The target is a UvrD-like helicase C-terminal domain-containing protein from Cyanobacteriota.

Target sequence: MFAAIAETEEDAPVLVQPESAGRRGAKPELIRLLSSRHEMEYLIERVQQFHEQRTAWKDMAIVYRDRGIGEQIAKQLKAAQLPVEWINETNESRNYHPAEDSIKLVTMHSSKGLEFPVVFVAGVGLMPHPHVPIQEDARLLYVAMTRAIDRLVMTCDRPSRFVKRLEVALEQVA

Starting nanobody, numbered sequentially along the chain: QVQLVESGGGLVQAEGSLRLSCLVSGDVYGLLRAGWYRQAPGKQREFVARIYPDDTTKYADSVRGRFTISKDNSKKTLYLQMGSLQPEDTAVYYCRLKNFGDYWGQGTQVTVSS

Predicted structure:
Amino acid sequence: MFAAIAETEEDAPVLVQPESAGRRGAKPELIRLLSSRHEMEYLIERVQQFHEQRTAWKDMAIVYRDRGIGEQIAKQLKAAQLPVEWINETNESRNYHPAEDSIKLVTMHSSKGLEFPVVFVAGVGLMPHPHVPIQEDARLLYVAMTRAIDRLVMTCDRPSRFVKRLEVALEQVA
Amino acid sequence: QVQLVESGGGLVQAEGSLRLSCLVSGDVYGLLRAGWYRQAPGKQREFVARIYPDDTTKYADSVRGRFTISKDNSKKTLYLQMGSLQPEDTAVYYCRLKNFGDYWGQGTQVTVSS
């Protein structure tokens, strides 16, 4: 699946092996929403669903690329009165408290080296970022997707080159 | 601007079946967290069933095995199939939708005679 992201001529050098995504869990999901508002609604309700179905808040991470979408997600989580720890607001020492029972909100960059049972990768429709080489953004998405131990849920509010490649790859996964 | 309209209630004999429907109108994306509640005379409103974004479900213990919740996102309709009905199931049944808001229908009466 992840290899499909790197197969275009502009992002071909990044070869991603399927076995490195959702290592133990159900098939990865890609959820296409009609707007940013619907993407936020979906994220909030899905996080609450996992919690009602016995996933601790601390076992869920929402991973995103750009500060703007991160701020929108944080605002919506707080408005829903959900506990959240925004990891990449501090650059001093990755101020991360894994034992605190809160949803972990983290950039794709800052997620390297972390793992969570349930990972949401938000805003895939905004990737690749127009001012970044496509190969670099493909590797960043790969980092985010591989943070998931059990469940990977990806969301987008618009089509993109990455969304299209993920759709094709997911159709091929058994 | 979101409206929920229940239908399918009525009078039914014990051990009978009914299917409730809840038509959702307005500007919502799908039925993300939708469910049924009921209120018998003199009692507080109680949870009956819920369906989640991934179509997994949850039931109150009193109805597990007898009721089935389902949805059709293309028709924006939530369903409750009620089987093996007992007089204790007599109540007004309400549908509920939580999608960045908390929306309730007006209710439909279900009466189970012995």

All structures and binding outcomes here are computed, not measured.

## Candidate 1

What does p.Asn99Gln, in the binder's CDR3, do to complex formation?

It is predicted to favour it over the starting design. Asn99 only grazes the target's Glu41, whereas the longer glutamine hydrogen-bonds to it and rests against both Glu41 and Glu45. The added reach seems to outweigh a lost salt bridge between binder Arg33 and target Glu45. Binder Asp27 also gains a backbone hydrogen bond with target Arg37. This candidate becomes the reference, the design on which substitutions are made until one improves on it.

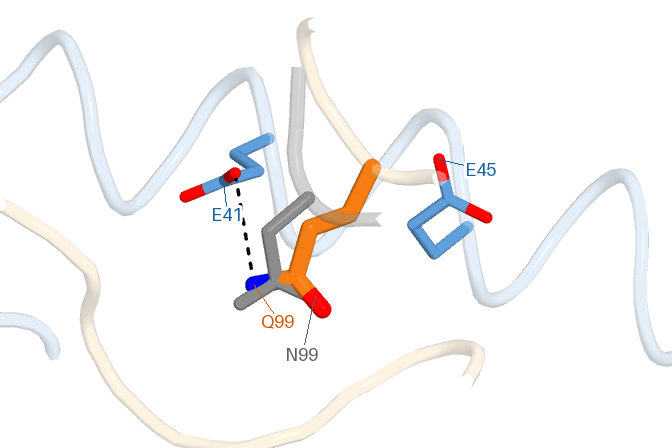
p.Asn99Gln beside target Glu41 and Glu45, with the old side chain gray, the new one orange and target residues blue. In every panel, a dashed line is a polar contact in that particular model; the discussion ignores those that don't recur across predictions.

## Candidate 2

Would p.Lys98Arg, in CDR3, bind better or worse than the reference?

Worse, by prediction, so Lys98 stays. Both positive side chains merely brush the target's Glu45. Binder Pro53 gains contact with that glutamate, but the contacts do not explain the decline.

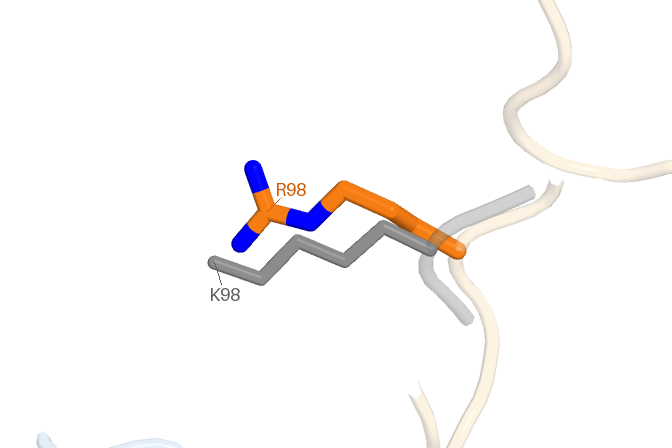
Close-up of p.Lys98Arg, with no target residue near enough to draw.

## Candidate 3

After p.Tyr29Trp, in CDR1, how well does the nanobody bind?

Probably far less well. Tyr29 lies against the target's Leu33, Leu34 and His38 and hydrogen-bonds to the backbone of target Arg32. Tryptophan is bulkier and has no hydroxyl, and this variant cannot be placed reliably on the target.

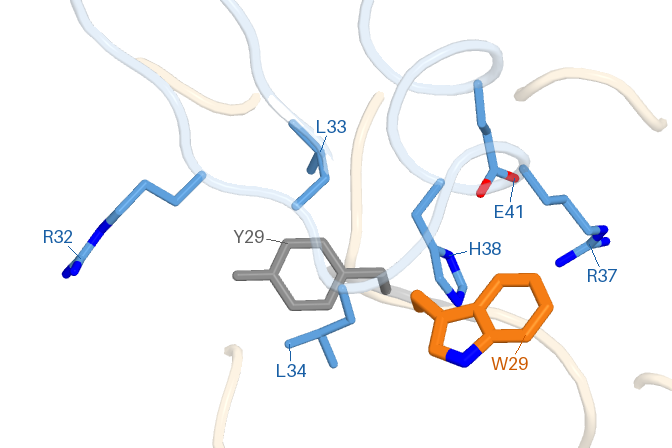
p.Tyr29Trp overlaid on the reference pose, near target Arg32, Leu33, Leu34 and His38.

## Candidate 4

How does p.Tyr52Leu, in CDR2, affect complex formation?

It is predicted to disfavour it strongly. Tyr52 rests on the target's Gln49 and Glu52 and hydrogen-bonds to the latter. Leucine offers neither a flat ring nor a polar tip, which may be why no convincing complex emerges.

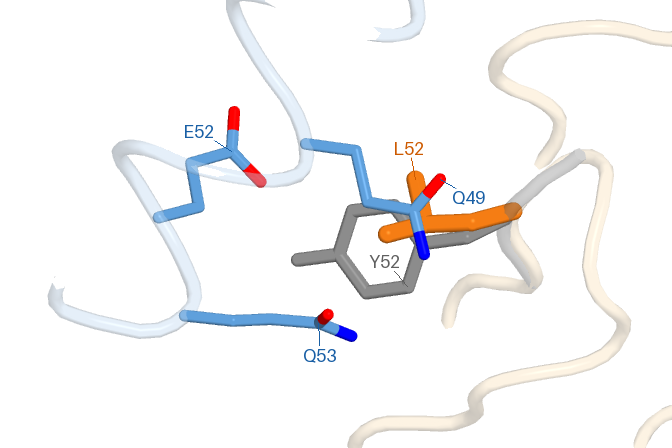
p.Tyr52Leu overlaid on the reference pose, near target Gln49, Glu52 and Gln53.

## Candidate 5

Does p.Gln99Gly, in CDR3, bind better or worse than the reference?

Much worse, according to the prediction, and its position on the target is uncertain. Glycine removes the side chain that meets target Glu41 and Glu45, and may also loosen the loop.

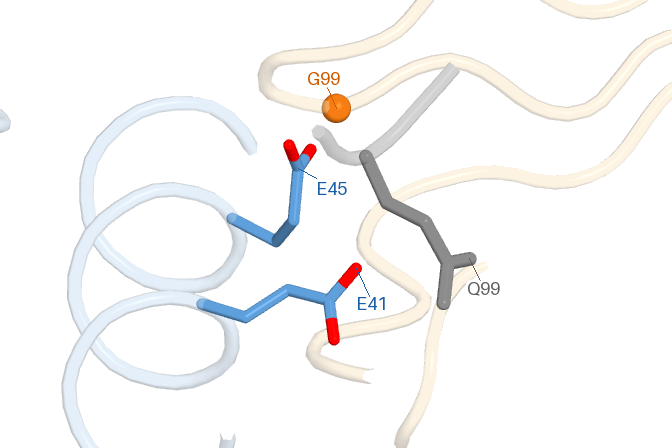
p.Gln99Gly overlaid on the reference pose, near target Glu41 and Glu45.

## Candidate 6

How well does the nanobody bind with p.Tyr52Trp in CDR2?

Far less well than before, in the model, with no dependable binding arrangement. Tryptophan is still aromatic, but its larger rings probably cannot reproduce tyrosine's fit against target Gln49 and its hydrogen bond to Glu52.

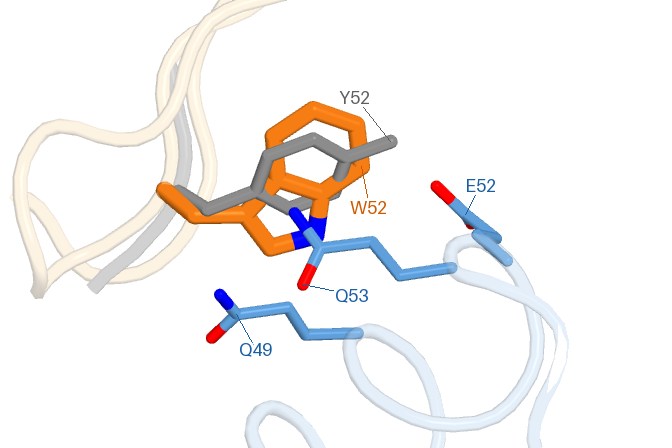
p.Tyr52Trp overlaid on the reference pose, near target Gln49, Glu52 and Gln53.

## Candidate 7

What effect does p.Gln99Arg, in CDR3, have on complex formation?

It is predicted to be strongly unfavourable. Arginine forms a salt bridge with the target's Glu41, and binder Arg33 regains its bridge to Glu45. However, glutamine's close packing against both glutamates is gone, suggesting that fit matters more here than opposite charge.

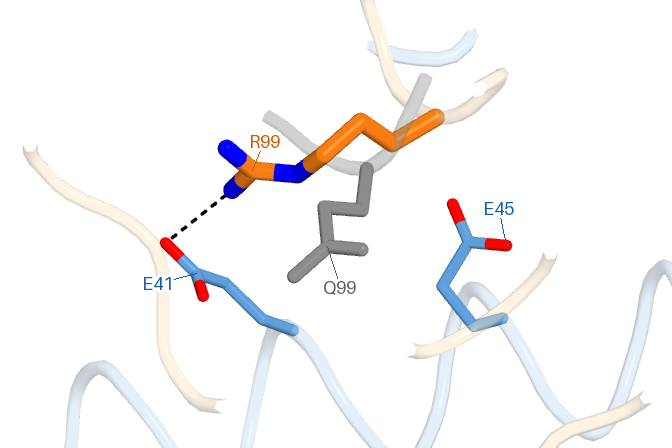
p.Gln99Arg beside target Glu41 and Glu45.

## Candidate 8

Would p.Lys98Tyr, in CDR3, bind better or worse than the reference?

Much worse, by prediction, and without a trustworthy pose. Lys98 hardly reaches the target's Glu45, so lost contacts explain little. Since arginine also falls short, lysine may help to shape the binder's own loop.

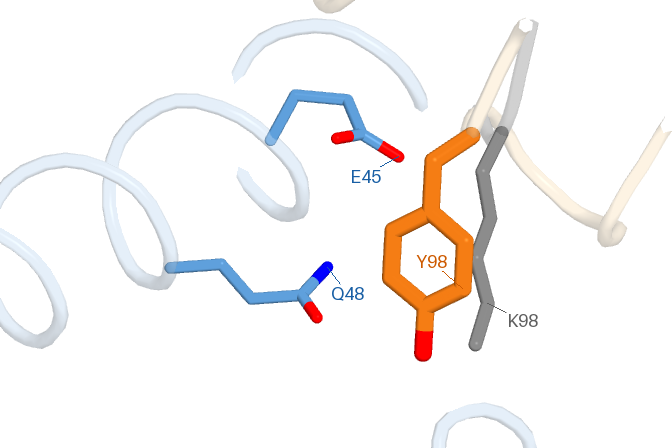
p.Lys98Tyr near target Glu45 and Gln48.

## Candidate 9

After p.Pro53Tyr, in CDR2, how well does the nanobody bind?

Probably far less well; the modelled complex is unreliable. Pro53 nestles against the target's Tyr42, Arg46 and Gln49. Tyrosine may crowd this spot while removing proline's restraint on the backbone.

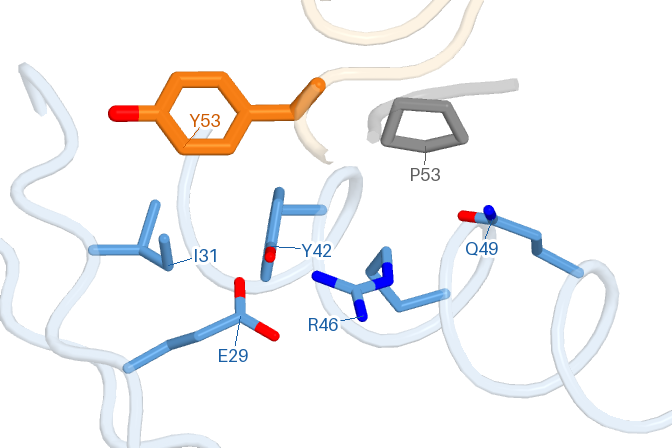
p.Pro53Tyr near target Tyr42, Arg46 and Gln49.

## Candidate 10

How does p.Leu32Tyr, in CDR1, change complex formation?

It is predicted to hinder it severely. Binder Leu32 sits against Glu41, Tyr42 and Glu45 on a target helix. A longer, rigid ring is plausibly too large for that space, and the variant finds no clear placement.

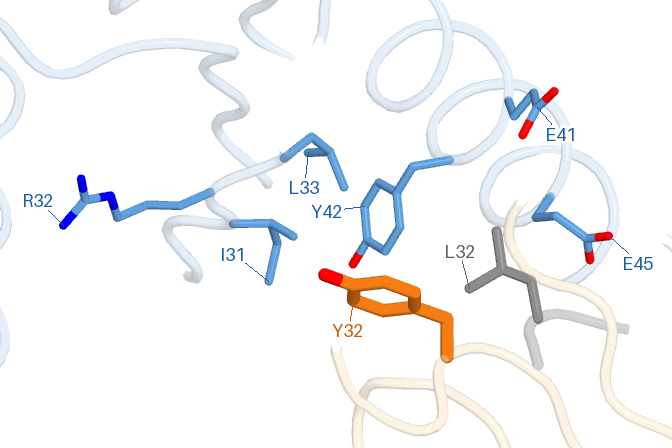
p.Leu32Tyr near target Glu41, Tyr42 and Glu45.

## Candidate 11

Is p.Gln99Leu, in CDR3, a better or worse binder than the reference?

It is expected to be much worse, and its docking is uncertain. Leucine supplies bulk but cannot hydrogen-bond to the target's Glu41. Taken with asparagine, glycine and arginine, this suggests that the site prefers a neutral polar side chain of glutamine's length.

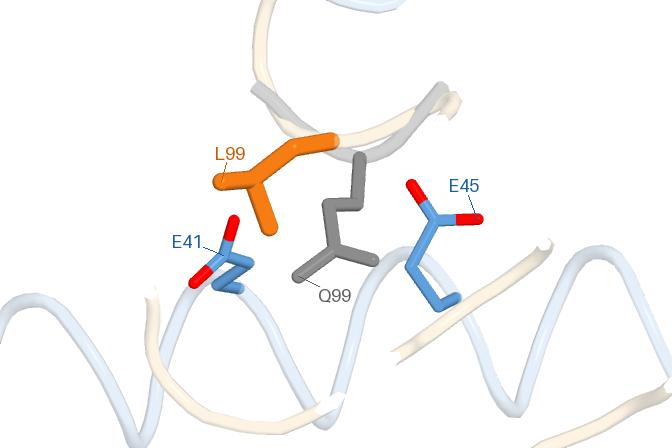
p.Gln99Leu overlaid on the reference pose, near target Glu41 and Glu45.

## Candidate 12

How well does the nanobody bind with p.Asp54Tyr in CDR2?

Probably far less well. Asp54 hydrogen-bonds to the target's Gln49 and, in the starting design, forms a salt bridge with Arg46. A large neutral ring seems a poor replacement for that small acid, and no credible pose results.

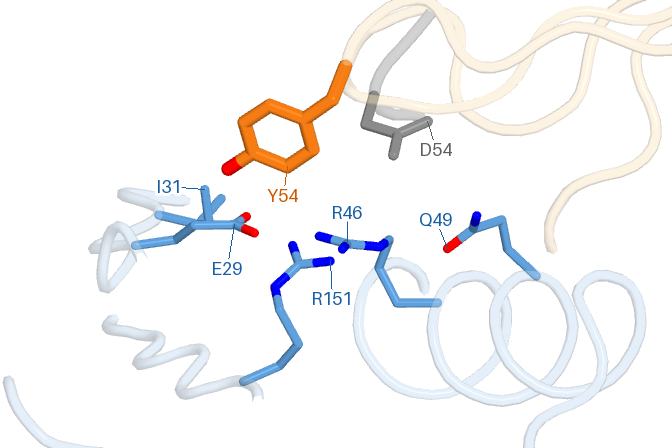
p.Asp54Tyr near target Arg46 and Gln49.

## Candidate 13

What does p.Phe100Tyr, in CDR3, do to complex formation?

It is predicted to disfavour it. Phe100 touches the target's Arg37, Met40, Glu41, Ile44 and Gln76, while tyrosine keeps only Glu41 and Gln76. The backbone hydrogen bond between binder Asp27 and target Arg37 also goes. The added hydroxyl seems ill suited to the greasy patch at Met40 and Ile44.

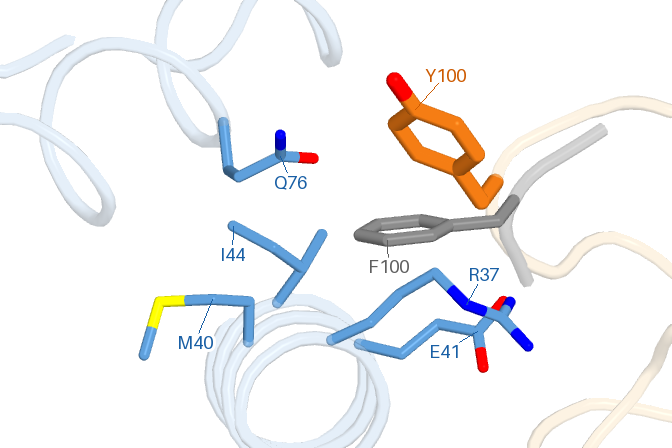
p.Phe100Tyr among target Arg37, Met40, Glu41, Ile44 and Gln76.

## Candidate 14

Would p.Arg33His, in CDR1, bind better or worse than the reference?

Much worse, by prediction, with no well-defined complex. Binder Arg33 lies along the target's Glu45 and forms a salt bridge with Glu52. Histidine, shorter and mostly uncharged, probably cannot do either job as well.

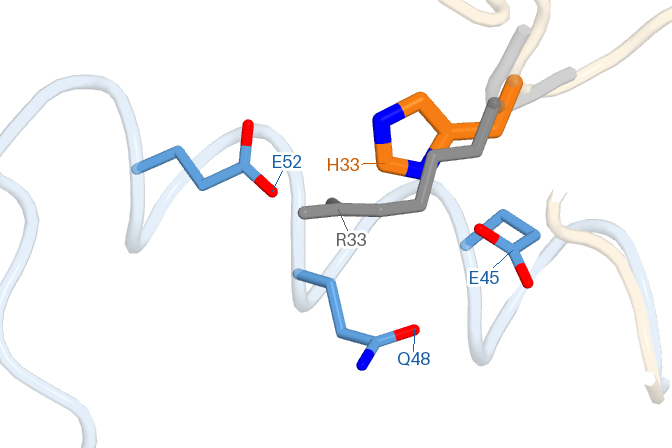
p.Arg33His near target Glu45, Gln48 and Glu52.

## Candidate 15

After p.Tyr52Ser, in CDR2, how well does the nanobody bind?

Probably far less well, and its placement is doubtful. Serine keeps a hydroxyl but lacks the ring that covers target Gln49 and carries that group out to Glu52. With the leucine and tryptophan results, this points to a need for both ring and polar tip.

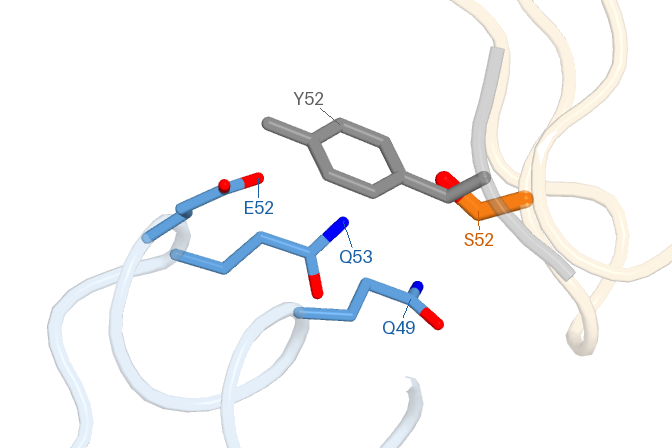
p.Tyr52Ser near target Gln49, Glu52 and Gln53.

## Candidate 16

How does p.Tyr29Phe, in CDR1, affect complex formation?

It is predicted to disfavour it strongly. The ring still rests on the target's Leu33, Leu34 and His38, but the hydrogen bond to the backbone of target Arg32 disappears. Binder Arg33 regains its salt bridge with Glu45 without making up the loss. As only the hydroxyl is removed, that group appears important.

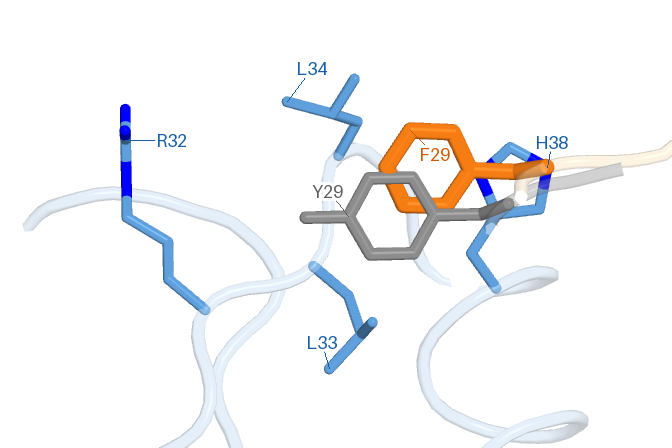
p.Tyr29Phe beside target Arg32, Leu33, Leu34 and His38.

## Candidate 17

Does p.Tyr29Arg, in CDR1, bind better or worse than the reference?

Much worse, in the prediction. Arginine keeps contact with the target's His38 but loses both leucines and the backbone hydrogen bond. Elsewhere, binder Pro53 gains contact with target Glu45, and binder Gln99 no longer packs against Glu41. A flexible, charged chain appears unable to stand in for tyrosine's ring and hydroxyl.

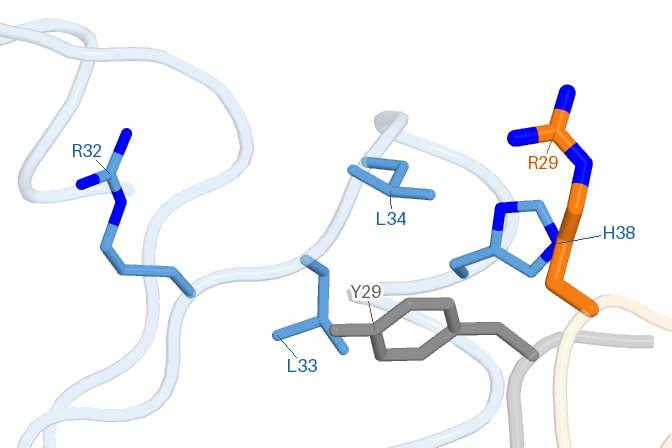
p.Tyr29Arg beside target Arg32, Leu33, Leu34 and His38.

## Candidate 18

How well does the nanobody bind with p.Gly30Arg in CDR1?

Probably better than before, so it becomes the reference. Gly30 makes no lasting target contact, whereas arginine hydrogen-bonds to the backbone of target Arg32, plausibly anchoring the loop to that strand. Binder Phe100 gains a backbone hydrogen bond with target Glu41, while the one between binder Asp27 and target Arg37 is lost.

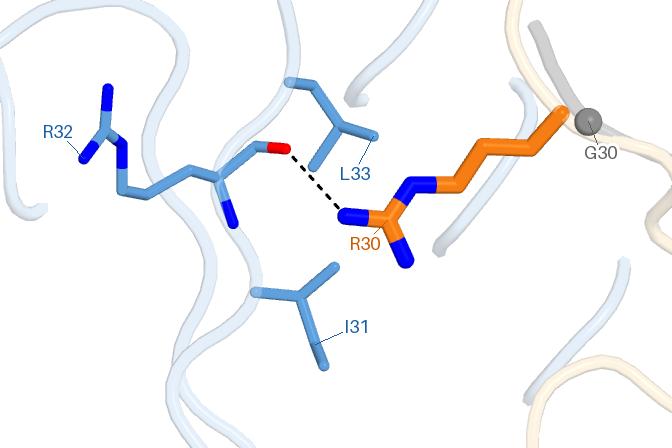
p.Gly30Arg beside target Ile31, Arg32 and Leu33.

## What the target wants

The best design carries p.Asn99Gln and p.Gly30Arg. It has a confidently modelled interface and is predicted to bind far better than the starting nanobody.

Final sequence: QVQLVESGGGLVQAEGSLRLSCLVSGDVYRLLRAGWYRQAPGKQREFVARIYPDDTTKYADSVRGRFTISKDNSKKTLYLQMGSLQPEDTAVYYCRLKQFGDYWGQGTQVTVSS

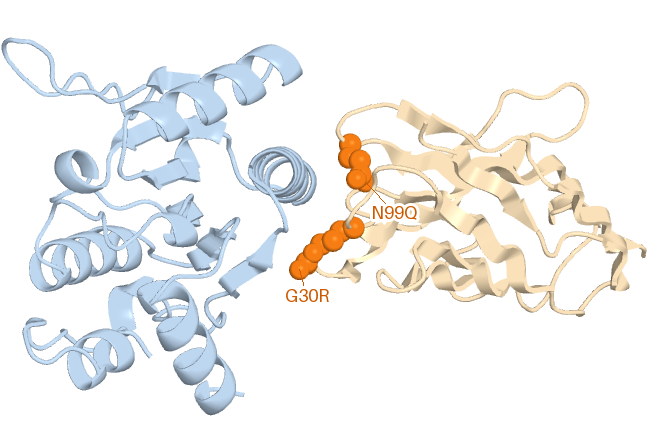
The final complex, with the target pale blue, the binder pale orange and the substituted side chains as orange spheres.

In CDR1, the predictions favour Tyr29 against the target's Leu33, Leu34 and His38, and compact Leu32 against its helix. They also favour a hydrogen bond to the backbone of target Arg32, supplied in the final model by Arg30 rather than Tyr29. Long, positive Arg33 pairs with target Glu52.

In CDR2, they favour Tyr52 reaching target Glu52, small, rigid Pro53 against Tyr42 and Arg46, and acidic Asp54 beside Arg46 and Gln49. In CDR3, they favour Lys98, neutral polar Gln99 at target Glu41 and Glu45, and nonpolar Phe100 on Met40 and Ile44. The binder's Asp27, Arg50 and Thr56 also make polar contacts, but are never varied.

The predictions argue against bulky rings at binder positions 32, 53 and 54, replacing either interface tyrosine, adding a hydroxyl at 100, or trading close fit for charge at 99. Both predicted gains come from lengthening a residue that scarcely reaches the target until it can make a hydrogen bond.